The target is a bacterial DUF4145 domain-containing protein, or possibly one domain of it: MNTTELYSKRFAELFEVGSKITPQNNGDGPVVDSEIFQEWAVSVLNLFSIAFGENNTHFRAFKYHYDNFHGWAGGFSKCWGVFKAAKNDFEGGYVLSVERTISGEVLGDFILLAKNALKSNNVYVAAVLACAALEDALKRYARANSLNVDEKPMQEVVSALKAKGLVSGASKTLLDTMPKIRDYALHANWEKISPPDVSSVIGFVEQFLQENF

The starting design is a 92-residue minibinder: SYEALKKVQKRLKKAFQAKLEALIRVDNQVQEARRRRERARRGGGGGFGDEDEERLRELEEERRELAEALIEVIALLVDVRRLIAAEELAQQ

Predicted structure:
């Protein structure tokens, strides 16, 4: 089961629970059961924190209504509305910020290994690690911006990002040189790979991950 | 399941480390063979004949295969880590 299916399952589970929260009249107006609401709402807060992050609009809006809940059905309806909007946005193909952060941390570890390989004079090994991390990061960034780059060569991924204005300035210029470096590493042009070339890829990936992951 | 994903992750980390170590070892062998070839071309040290050229080509192909395998394992490690995070959520 892929990550999208696991998150979809959790959204569906909490939708089912929330759909069963039934207002009851208590003489002063409709209320909802406090224990049932709290169990559901805390679970939604946890889902939003993990899926979207606590600086995300969905999390902040839900948290606001949650903090202002005083037992009334109207307060629940506001939380329910935010939950449904978040579910709809997820089903509409939004990239989860937590998944992006996790990807950046793992790819950062490979960049550290590339640095170590370079330090040990294994320039080819460093190039492979750095270019692998770069290519994976670029493809994930492109997909997060609704570009279809699956199974595309790195040059096409770079071109797509440039055409959409997703890279600019000095980053655009540096990135233009990097598909060639990958090509040299994998297609037997190893004499054309220099330590400065590999350092350039490493530095670019580090900055790219920090800014976009 | 969470435990199954952790087991897969552990196996992928082991595969990554083994392939990385092999890549470094083969790269060192390629570099050494190329240095021997260069010395032979300048008239120093022992010769570098047809058998040595074939072995160098074999080492270079093995290096490429290991590099491609590493690229695949890197992508899998990122994906597995994401699946583990999602599974942790599903178990709350």
């Amino acid at each position: 089961m892929n990550t999208t299916e696991l998150y979809s399952k959790r959204f569906a589970e909490l939708f089912e629970v929330g759909s069963k929260i039934t207002p009851q009249n208590n003489g002063d107006g409709p209320v909802v059961d406090s224990e049932i609401f709290q169990e559901w709402a805390v679970s939604v807060l946890n889902l939003f924190s993990i899926a979207f992050g606590e600086n995300n609009t969905h999390f902040r809006a839900f948290k606001y209504h949650y903090d202002n809940f005083h037992g009334w059905a109207g307060g629940f309806s506001k939380c329910w509305g935010v939950f449904k909007a978040a579910k709809n946005d997820f089903e509409g193909g939004y990239v989860l910020s937590v998944e992006r952060t996790i990807s950046g941390e793992v790819l950062g570890d490979f960049i550290l290994l590339a640095k170590n390989a370079l330090k040990s004079n294994n320039v080819y090994v460093a190039a492979v690690l750095a270019c692998a991390a770069l290519e994976d990061a670029l493809k994930r960034y492109a997909r997060a911006n609704s570009l279809n780059v699956d199974e595309k060569p790195m040059q096409e991924v770079v071109s797509a990002l440039k055409a959409k204005g997703l890279v600019s300035g000095a980053s655009k210029t540096l990135l233009d040189t990097m598909p060639k470096i990958r090509d040299y590493a994998l297609h037997a042009n190893w004499e054309k790979i220099s330590p400065p070339d590999v350092s350039s890829v490493i530095g670019f990936v580090e900055q790219f991950l920090q800014e976009n992951f | 399941s969470y435990e199954a994903l952790k087991k897969v992750q552990k196996r992928l980390k082991k595969a990554f480390q083994a392939k990385l170590e092999a890549l470094i070892r083969v790269d060192n062998q390629v570099q050494e063979a190329r240095r021997r070839r260069e010395r032979a071309r300048r008239g120093g040290g022992g010769g570098f004949g047809d058998e040595d050229e074939e072995r160098l080509r074999e080492l270079e192909e093995e290096r490429r295969e290991l590099a491609e395998a590493l690229i695949e394992v890197i992508a899998l490690l990122v994906d597995v880590r994401r699946l583990i995070a999602a599974e942790e959520l599903a178990q709350q």

The site on the target is mostly helical. It includes a hydrophobic stretch around Val106, Phe110, Val125 and Val128, the aromatic Tyr124 and Trp190, and polar residues such as Glu99, Asn122 and Arg140. The binder lays two helices against it. Every structure and every change in binding here comes from computation, not experiment. Each variant is built on, and compared with, the best design so far, which we call the incumbent.

We begin with L77V/R81Q, in the binder's second helix. Leu77 rests on target Phe110, and Arg81 on target Ile102 and Val106. Predicted binding is essentially unchanged, so the starting design stays. Both new side chains keep the same partners, suggesting some tolerance here.

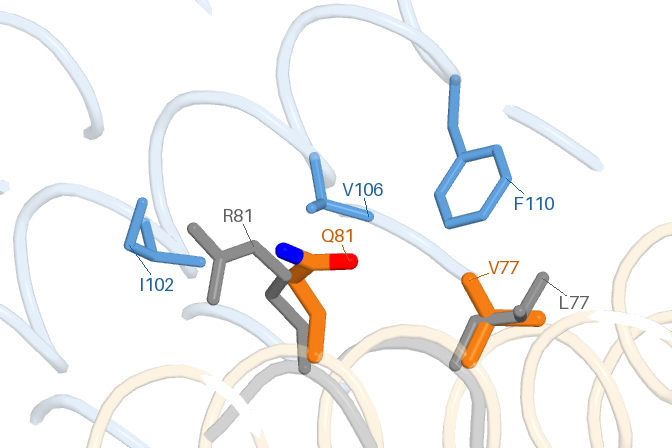
R81Q and L77V beside target Ile102, Val106 and Phe110, with old side chains gray, new ones orange and target residues blue. Here and below, any dashes link polar atoms that lie close in one sampled model; the text counts only contacts that most of the models share.

Next is I24V/A67L/D79N/Q92R. Binder Ile24 touches target Val125, Ala67 sits against Tyr124 and Val128, Asp79 forms a salt bridge with Arg140, and Gln92 hydrogen-bonds to Asn46. This is predicted to impair binding severely. No reliable bound structure emerges, so crowding at 67 and loss of the salt bridge are only possibilities.

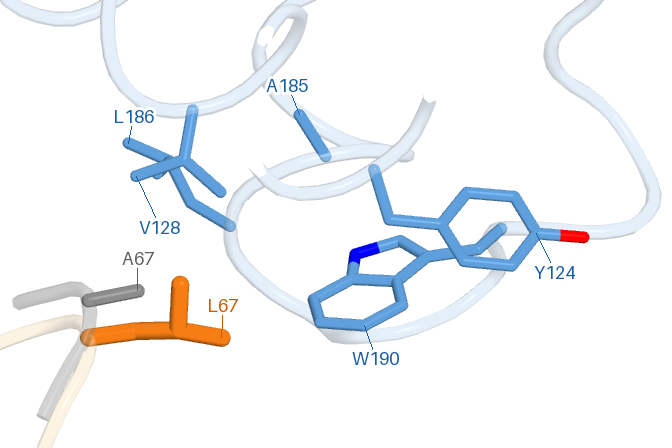
A67L with target Tyr124, Val128 and Leu186.

In N28H/V78T/R82K/Q92R, Gln92 changes again. Binder Asn28 hydrogen-bonds to target Asn122, and Val78 contacts Ser103, Val106, Leu107 and Arg140. Arg82 bonds to Thr3 and pairs with Glu99, but lies near the like-charged Arg140. The set is predicted to impair binding. His28 and Arg92 find no stable partner, Thr78 loses Val106 and Leu107, and Lys82 keeps the repulsion without the salt bridge. Any of these could contribute.

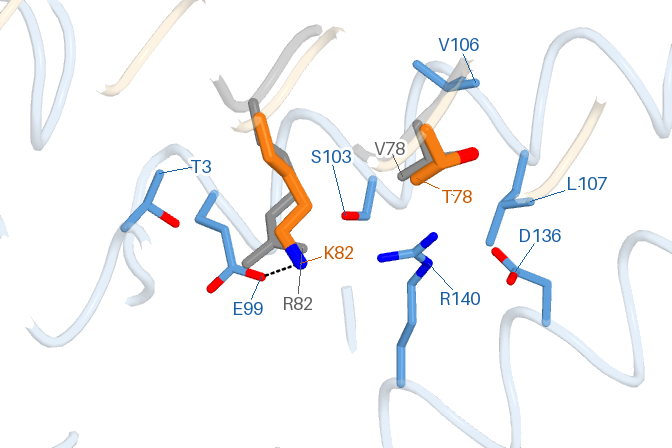
V78T and R82K near target Glu99, Ser103 and Arg140.

L70I/R82V replaces that same arginine, along with binder Leu70, which only grazes target Leu129. The pair is predicted to improve binding and becomes the incumbent. Ile70 remains peripheral, while Val82 lies against target Glu99 and Ile102. Removing a positive charge near Arg140 plausibly outweighs the lost salt bridge, though neither replacement is tested alone. The first helix also loses its hydrogen bonds to target Asn122.

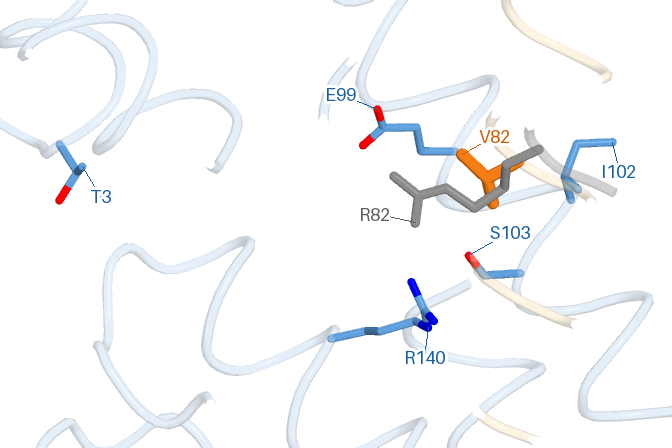
R82V among target Glu99, Ile102 and Arg140.

Now consider A67V/D79Y, where binder Ala67 touches target Val128 and Asp79 pairs with Arg140. Here the prediction is impaired binding. Val67 reaches target Leu186 and Trp190, but Tyr79 trades the salt bridge for contacts at the target's N-terminus. Binder Leu23 loses Tyr124 and Val128, perhaps because extra bulk at 67 lifts the binder.

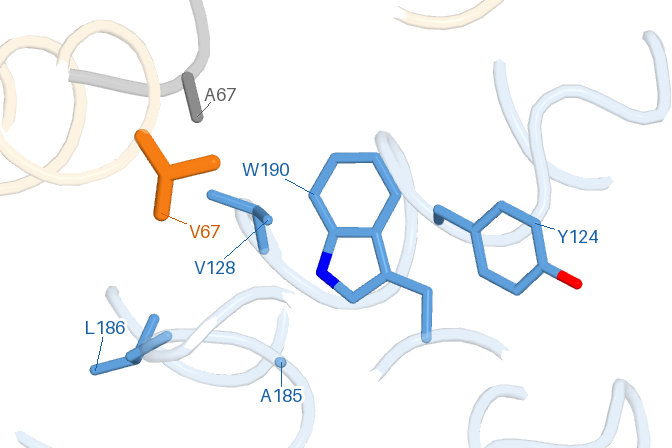
A67V beside target Val128, Leu186 and Trp190.

N28S/Q31L/A67L/I74L spans both helices. Binder Asn28 brushes target Asn122, Gln31 touches Trp190, Ala67 meets Val128 and Ile74 meets Phe110. These too are predicted to impair binding. Leu67 adds target Leu186 and Leu74 reaches Ala132, Ala133 and Asp136, but Ser28 and Leu31 hold nothing, and binder Phe16 and Leu23 lose partners. Gains on one helix seem to cost the other.

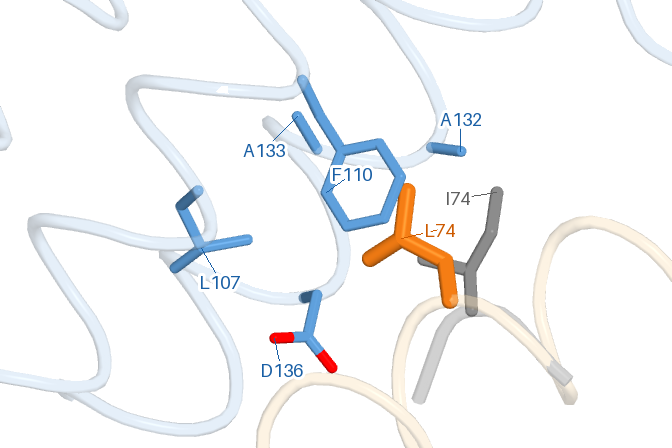
I74L near target Phe110, Ala132 and Asp136.

R63A/R64I/L77I/V78T stays within the second helix. Binder Arg63 lies on target Tyr124 and Trp190, Arg64 on Leu186, Leu77 on Phe110, and Val78 between Ser103, Val106, Leu107 and Arg140. Binding is predicted to improve, and all four replacements enter the incumbent. Ile64 extends to target His187 and Ala188, the other three keep their partners, and the hydrogen bonds to Asn122 return. Swapping long, charged arginines for compact nonpolar residues may let the helices seat better. The credit is shared, and Thr78 has already appeared in a losing variant.

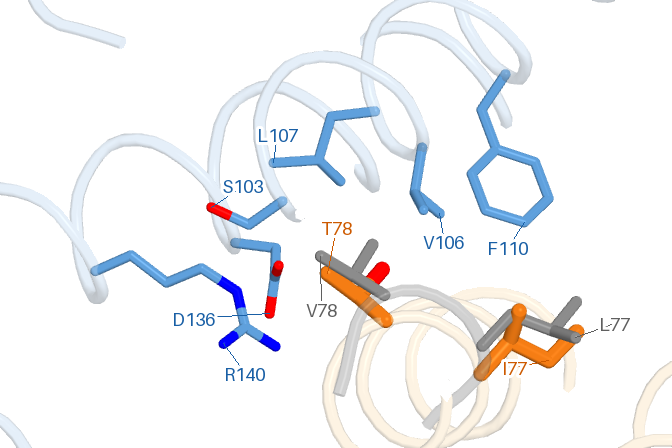
V78T and L77I against target Val106, Leu107, Phe110 and Arg140.

Then comes Q31E/I64F/V82H/L83Y. Binder Gln31 now hydrogen-bonds to the backbone of target Asn121, Ile64 covers Leu186 through Ala188, Val82 touches Glu99 and Ser103, and Leu83 has no regular partner. The combination is expected to impair binding. His82 bonds to target Ser103 and Tyr83 reaches Thr3, but Phe64 loses Ala188 and Glu31 lets go, probably because a carboxylate cannot donate a hydrogen bond.

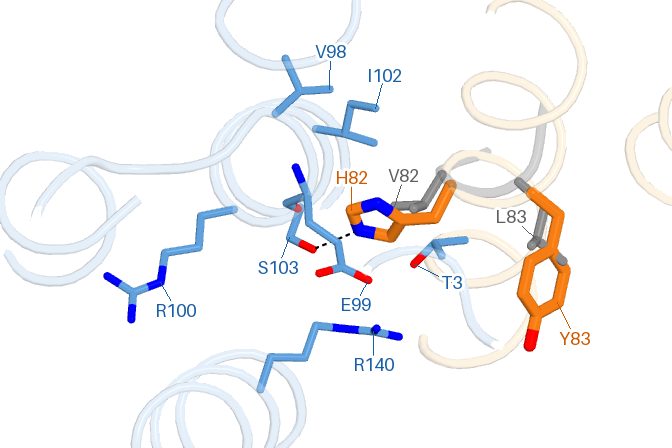
V82H and L83Y near target Thr3, Glu99 and Ser103.

In L23I/D27P/R34L/D79N, binder Leu23 starts on target Tyr124, Val125 and Val128, and Asp27 bonds to Asn122. Arg34 touches Trp190 and pairs with Glu191, while Asp79 pairs with Arg140. Modelled binding is impaired. Ile23 loses Val128, Leu34 disengages, and Asn79 keeps only a hydrogen bond to Arg140. Pro27 gives up Asn122 and may also distort its helix.

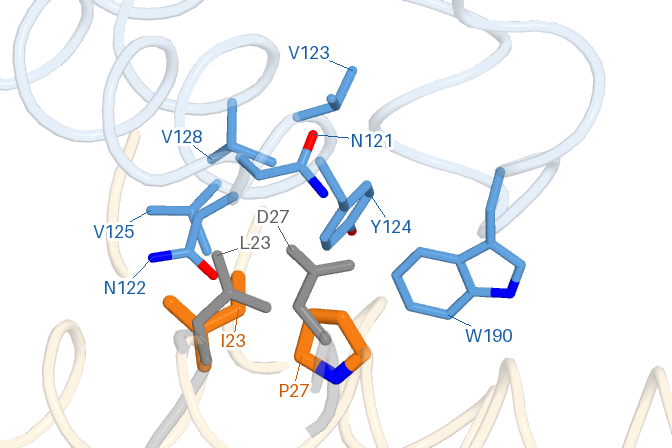
D27P and L23I facing target Asn122, Tyr124, Val125 and Val128.

For V30L/I74W/D79Y/E87Q, binder Val30 touches target Trp190, Ile74 touches Phe110, Asp79 has its salt bridge, and Glu87 is free. The variant is predicted to impair binding. The binder shifts, with Leu30 still on Trp190, Trp74 adding target Val106, and Tyr79 left without a partner. The bulky tryptophan and the missing charge are both plausible causes.

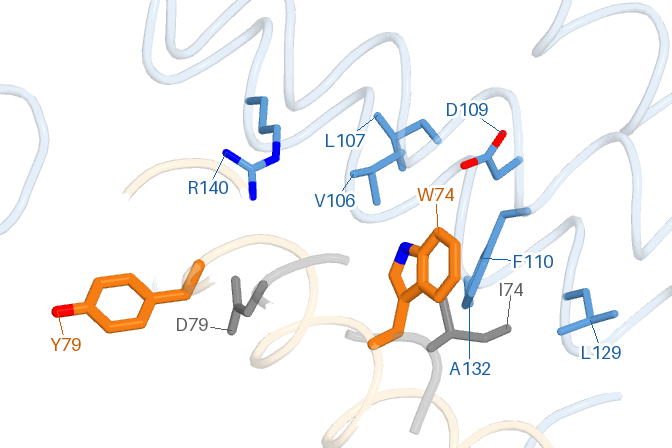
I74W and D79Y with target Val106, Phe110 and Arg140.

V30I/A67Y alters the binder's contacts with target Trp190 and Val128, respectively. Predicted binding is impaired. Ile30 keeps Trp190 and Tyr67 adds target Ala185 and Leu186, yet the bonds to Asn122 disappear. Again, a larger residue at 67 may hold the binder away.

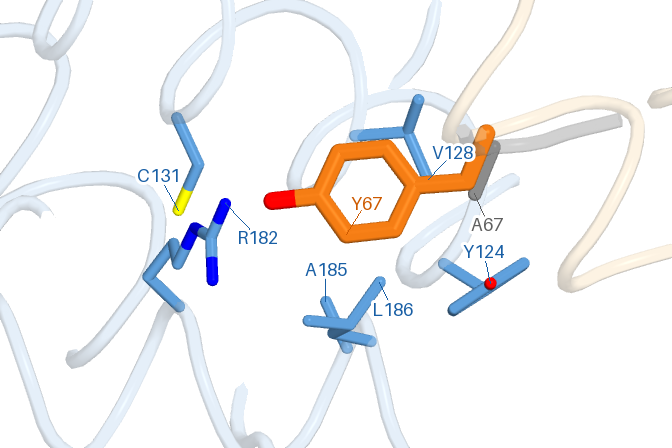
A67Y among target Val128, Ala185 and Leu186.

Take I71T/I74V/A75L/E87R. Binder Ile71 contacts target Ala132 and Leu186, Ile74 contacts Phe110, the Ala75 backbone bonds to Arg140, and Glu87 is unengaged. The prediction hardly moves, and the incumbent stays. Thr71 loses Leu186 and Leu75 only skims the target, while Val74 adds Ala132 and binder Thr78 bonds to target Asp136. Gains and losses may cancel.

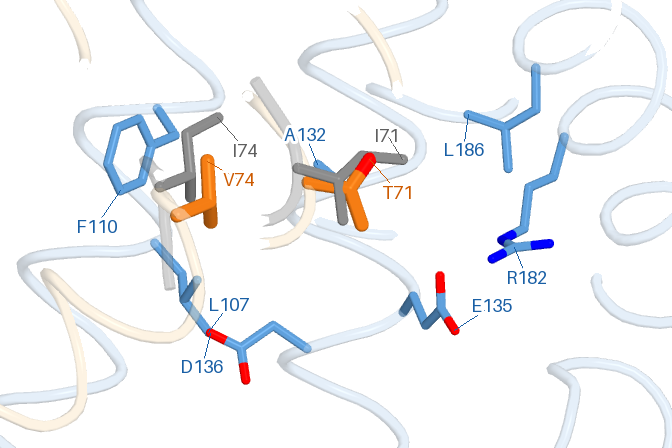
I74V and I71T beside target Phe110, Ala132 and Leu186.

F16L/A75R changes Ala75 again, together with binder Phe16, which spans target Phe110, Leu113 and Leu129. This pair is predicted to impair binding. Leu16 retains only Phe110, suggesting that it underfills the patch. Arg75 also brings a positive charge toward target Arg140, so the blame is uncertain.

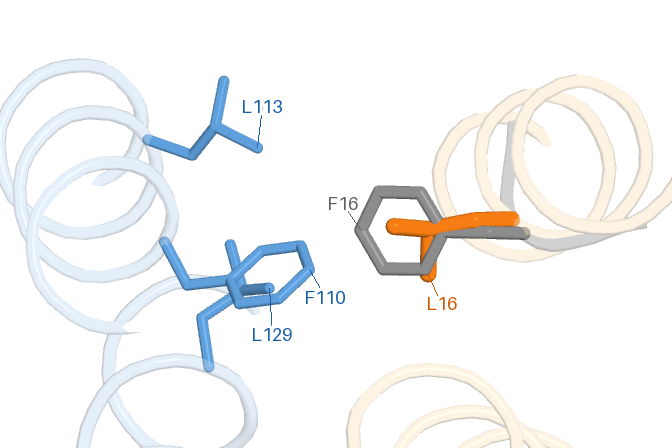
F16L against target Phe110, Leu113 and Leu129.

In G49S/I64A/I74V/A86K, binder Gly49, in the loop, and Ala86 have no lasting contacts. Ile64 covers target Leu186 through Ala188, and Ile74 meets Phe110. Computed binding stays level, so nothing is kept. Ala64 makes only faint contact, but Val74 again adds target Ala132 and Lys86 forms a salt bridge with Glu99, which may compensate.

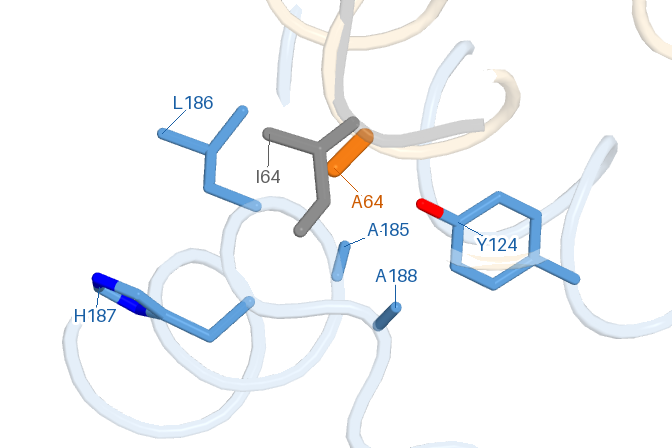
I64A near target Leu186, His187 and Ala188.

R34L/E68V replaces binder Arg34, which touches target Trp190 and pairs with Glu191, and Glu68, which grazes Leu186. No real change in binding is predicted, and the incumbent holds. Leu34 keeps Trp190 and Val68 stays marginal, so the Glu191 salt bridge appears dispensable.

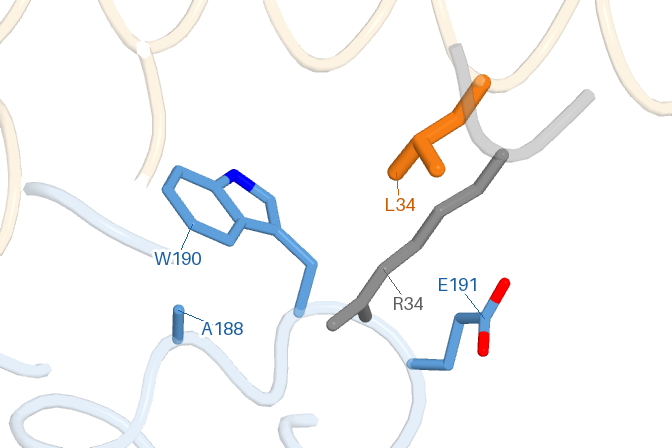
R34L with target Trp190 and Glu191.

In D27S/I64V/I70G/A85L, binder Asp27 engages target Asn122 and Val125, Ile64 covers Leu186 through Ala188, Ile70 meets Val128, and Ala85 meets Ile102. The replacements are predicted to impair binding. Leu85 adds target Val98, but Ser27 moves to Trp190, Val64 keeps only His187, and Gly70 touches nothing. Lost packing and a helix-weakening glycine probably both matter.

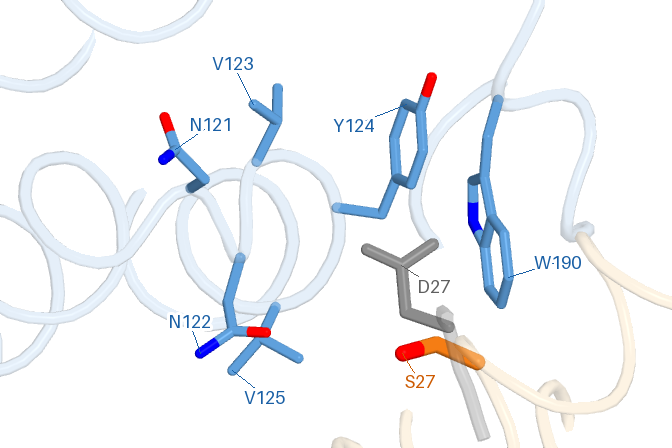
D27S near target Asn122, Val125 and Trp190.

The best design overall carries R63A/R64I/L70I/L77I/V78T/R82V. It is predicted to bind far better than the start, with a confidently modelled interface: SYEALKKVQKRLKKAFQAKLEALIRVDNQVQEARRRRERARRGGGGGFGDEDEERLRELEEEAIELAEAIIEVIALITDVRVLIAAEELAQQ

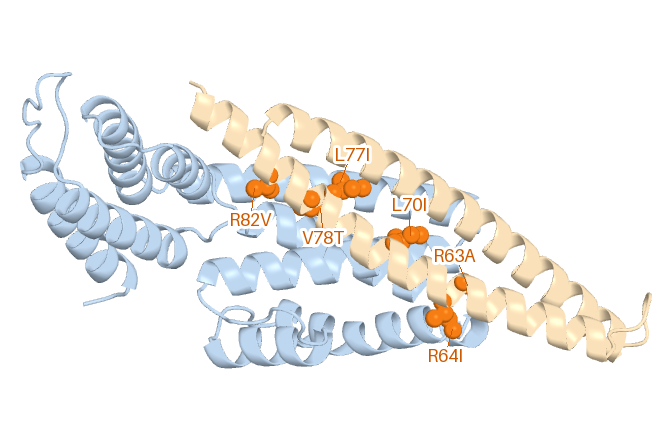
The final complex, with the target pale blue, the binder pale orange and side chains that differ from the start as orange spheres.

So what does this target want? Mostly from combined replacements, the predictions favor a close-fitting hydrophobic core: Phe16 and medium aliphatic residues at binder positions 74 and 77 around target Phe110, with Leu23 and Ile70 on the Tyr124 to Val128 surface. They favor compact, uncharged residues at binder 63, 64 and 82, and accept threonine at 78. At the edges, they favor binder Asp79 opposite target Arg140, with Asp27, Asn28 and Gln31 facing Asn121 and Asn122, although one improvement came without the Asn122 bonds.

The predictions argue against anything larger than alanine at binder 67, tryptophan at 74, proline or glycine in the contacting helices, and positive charge near target Arg140. New contacts seem to count for little when they disturb how the two helices sit.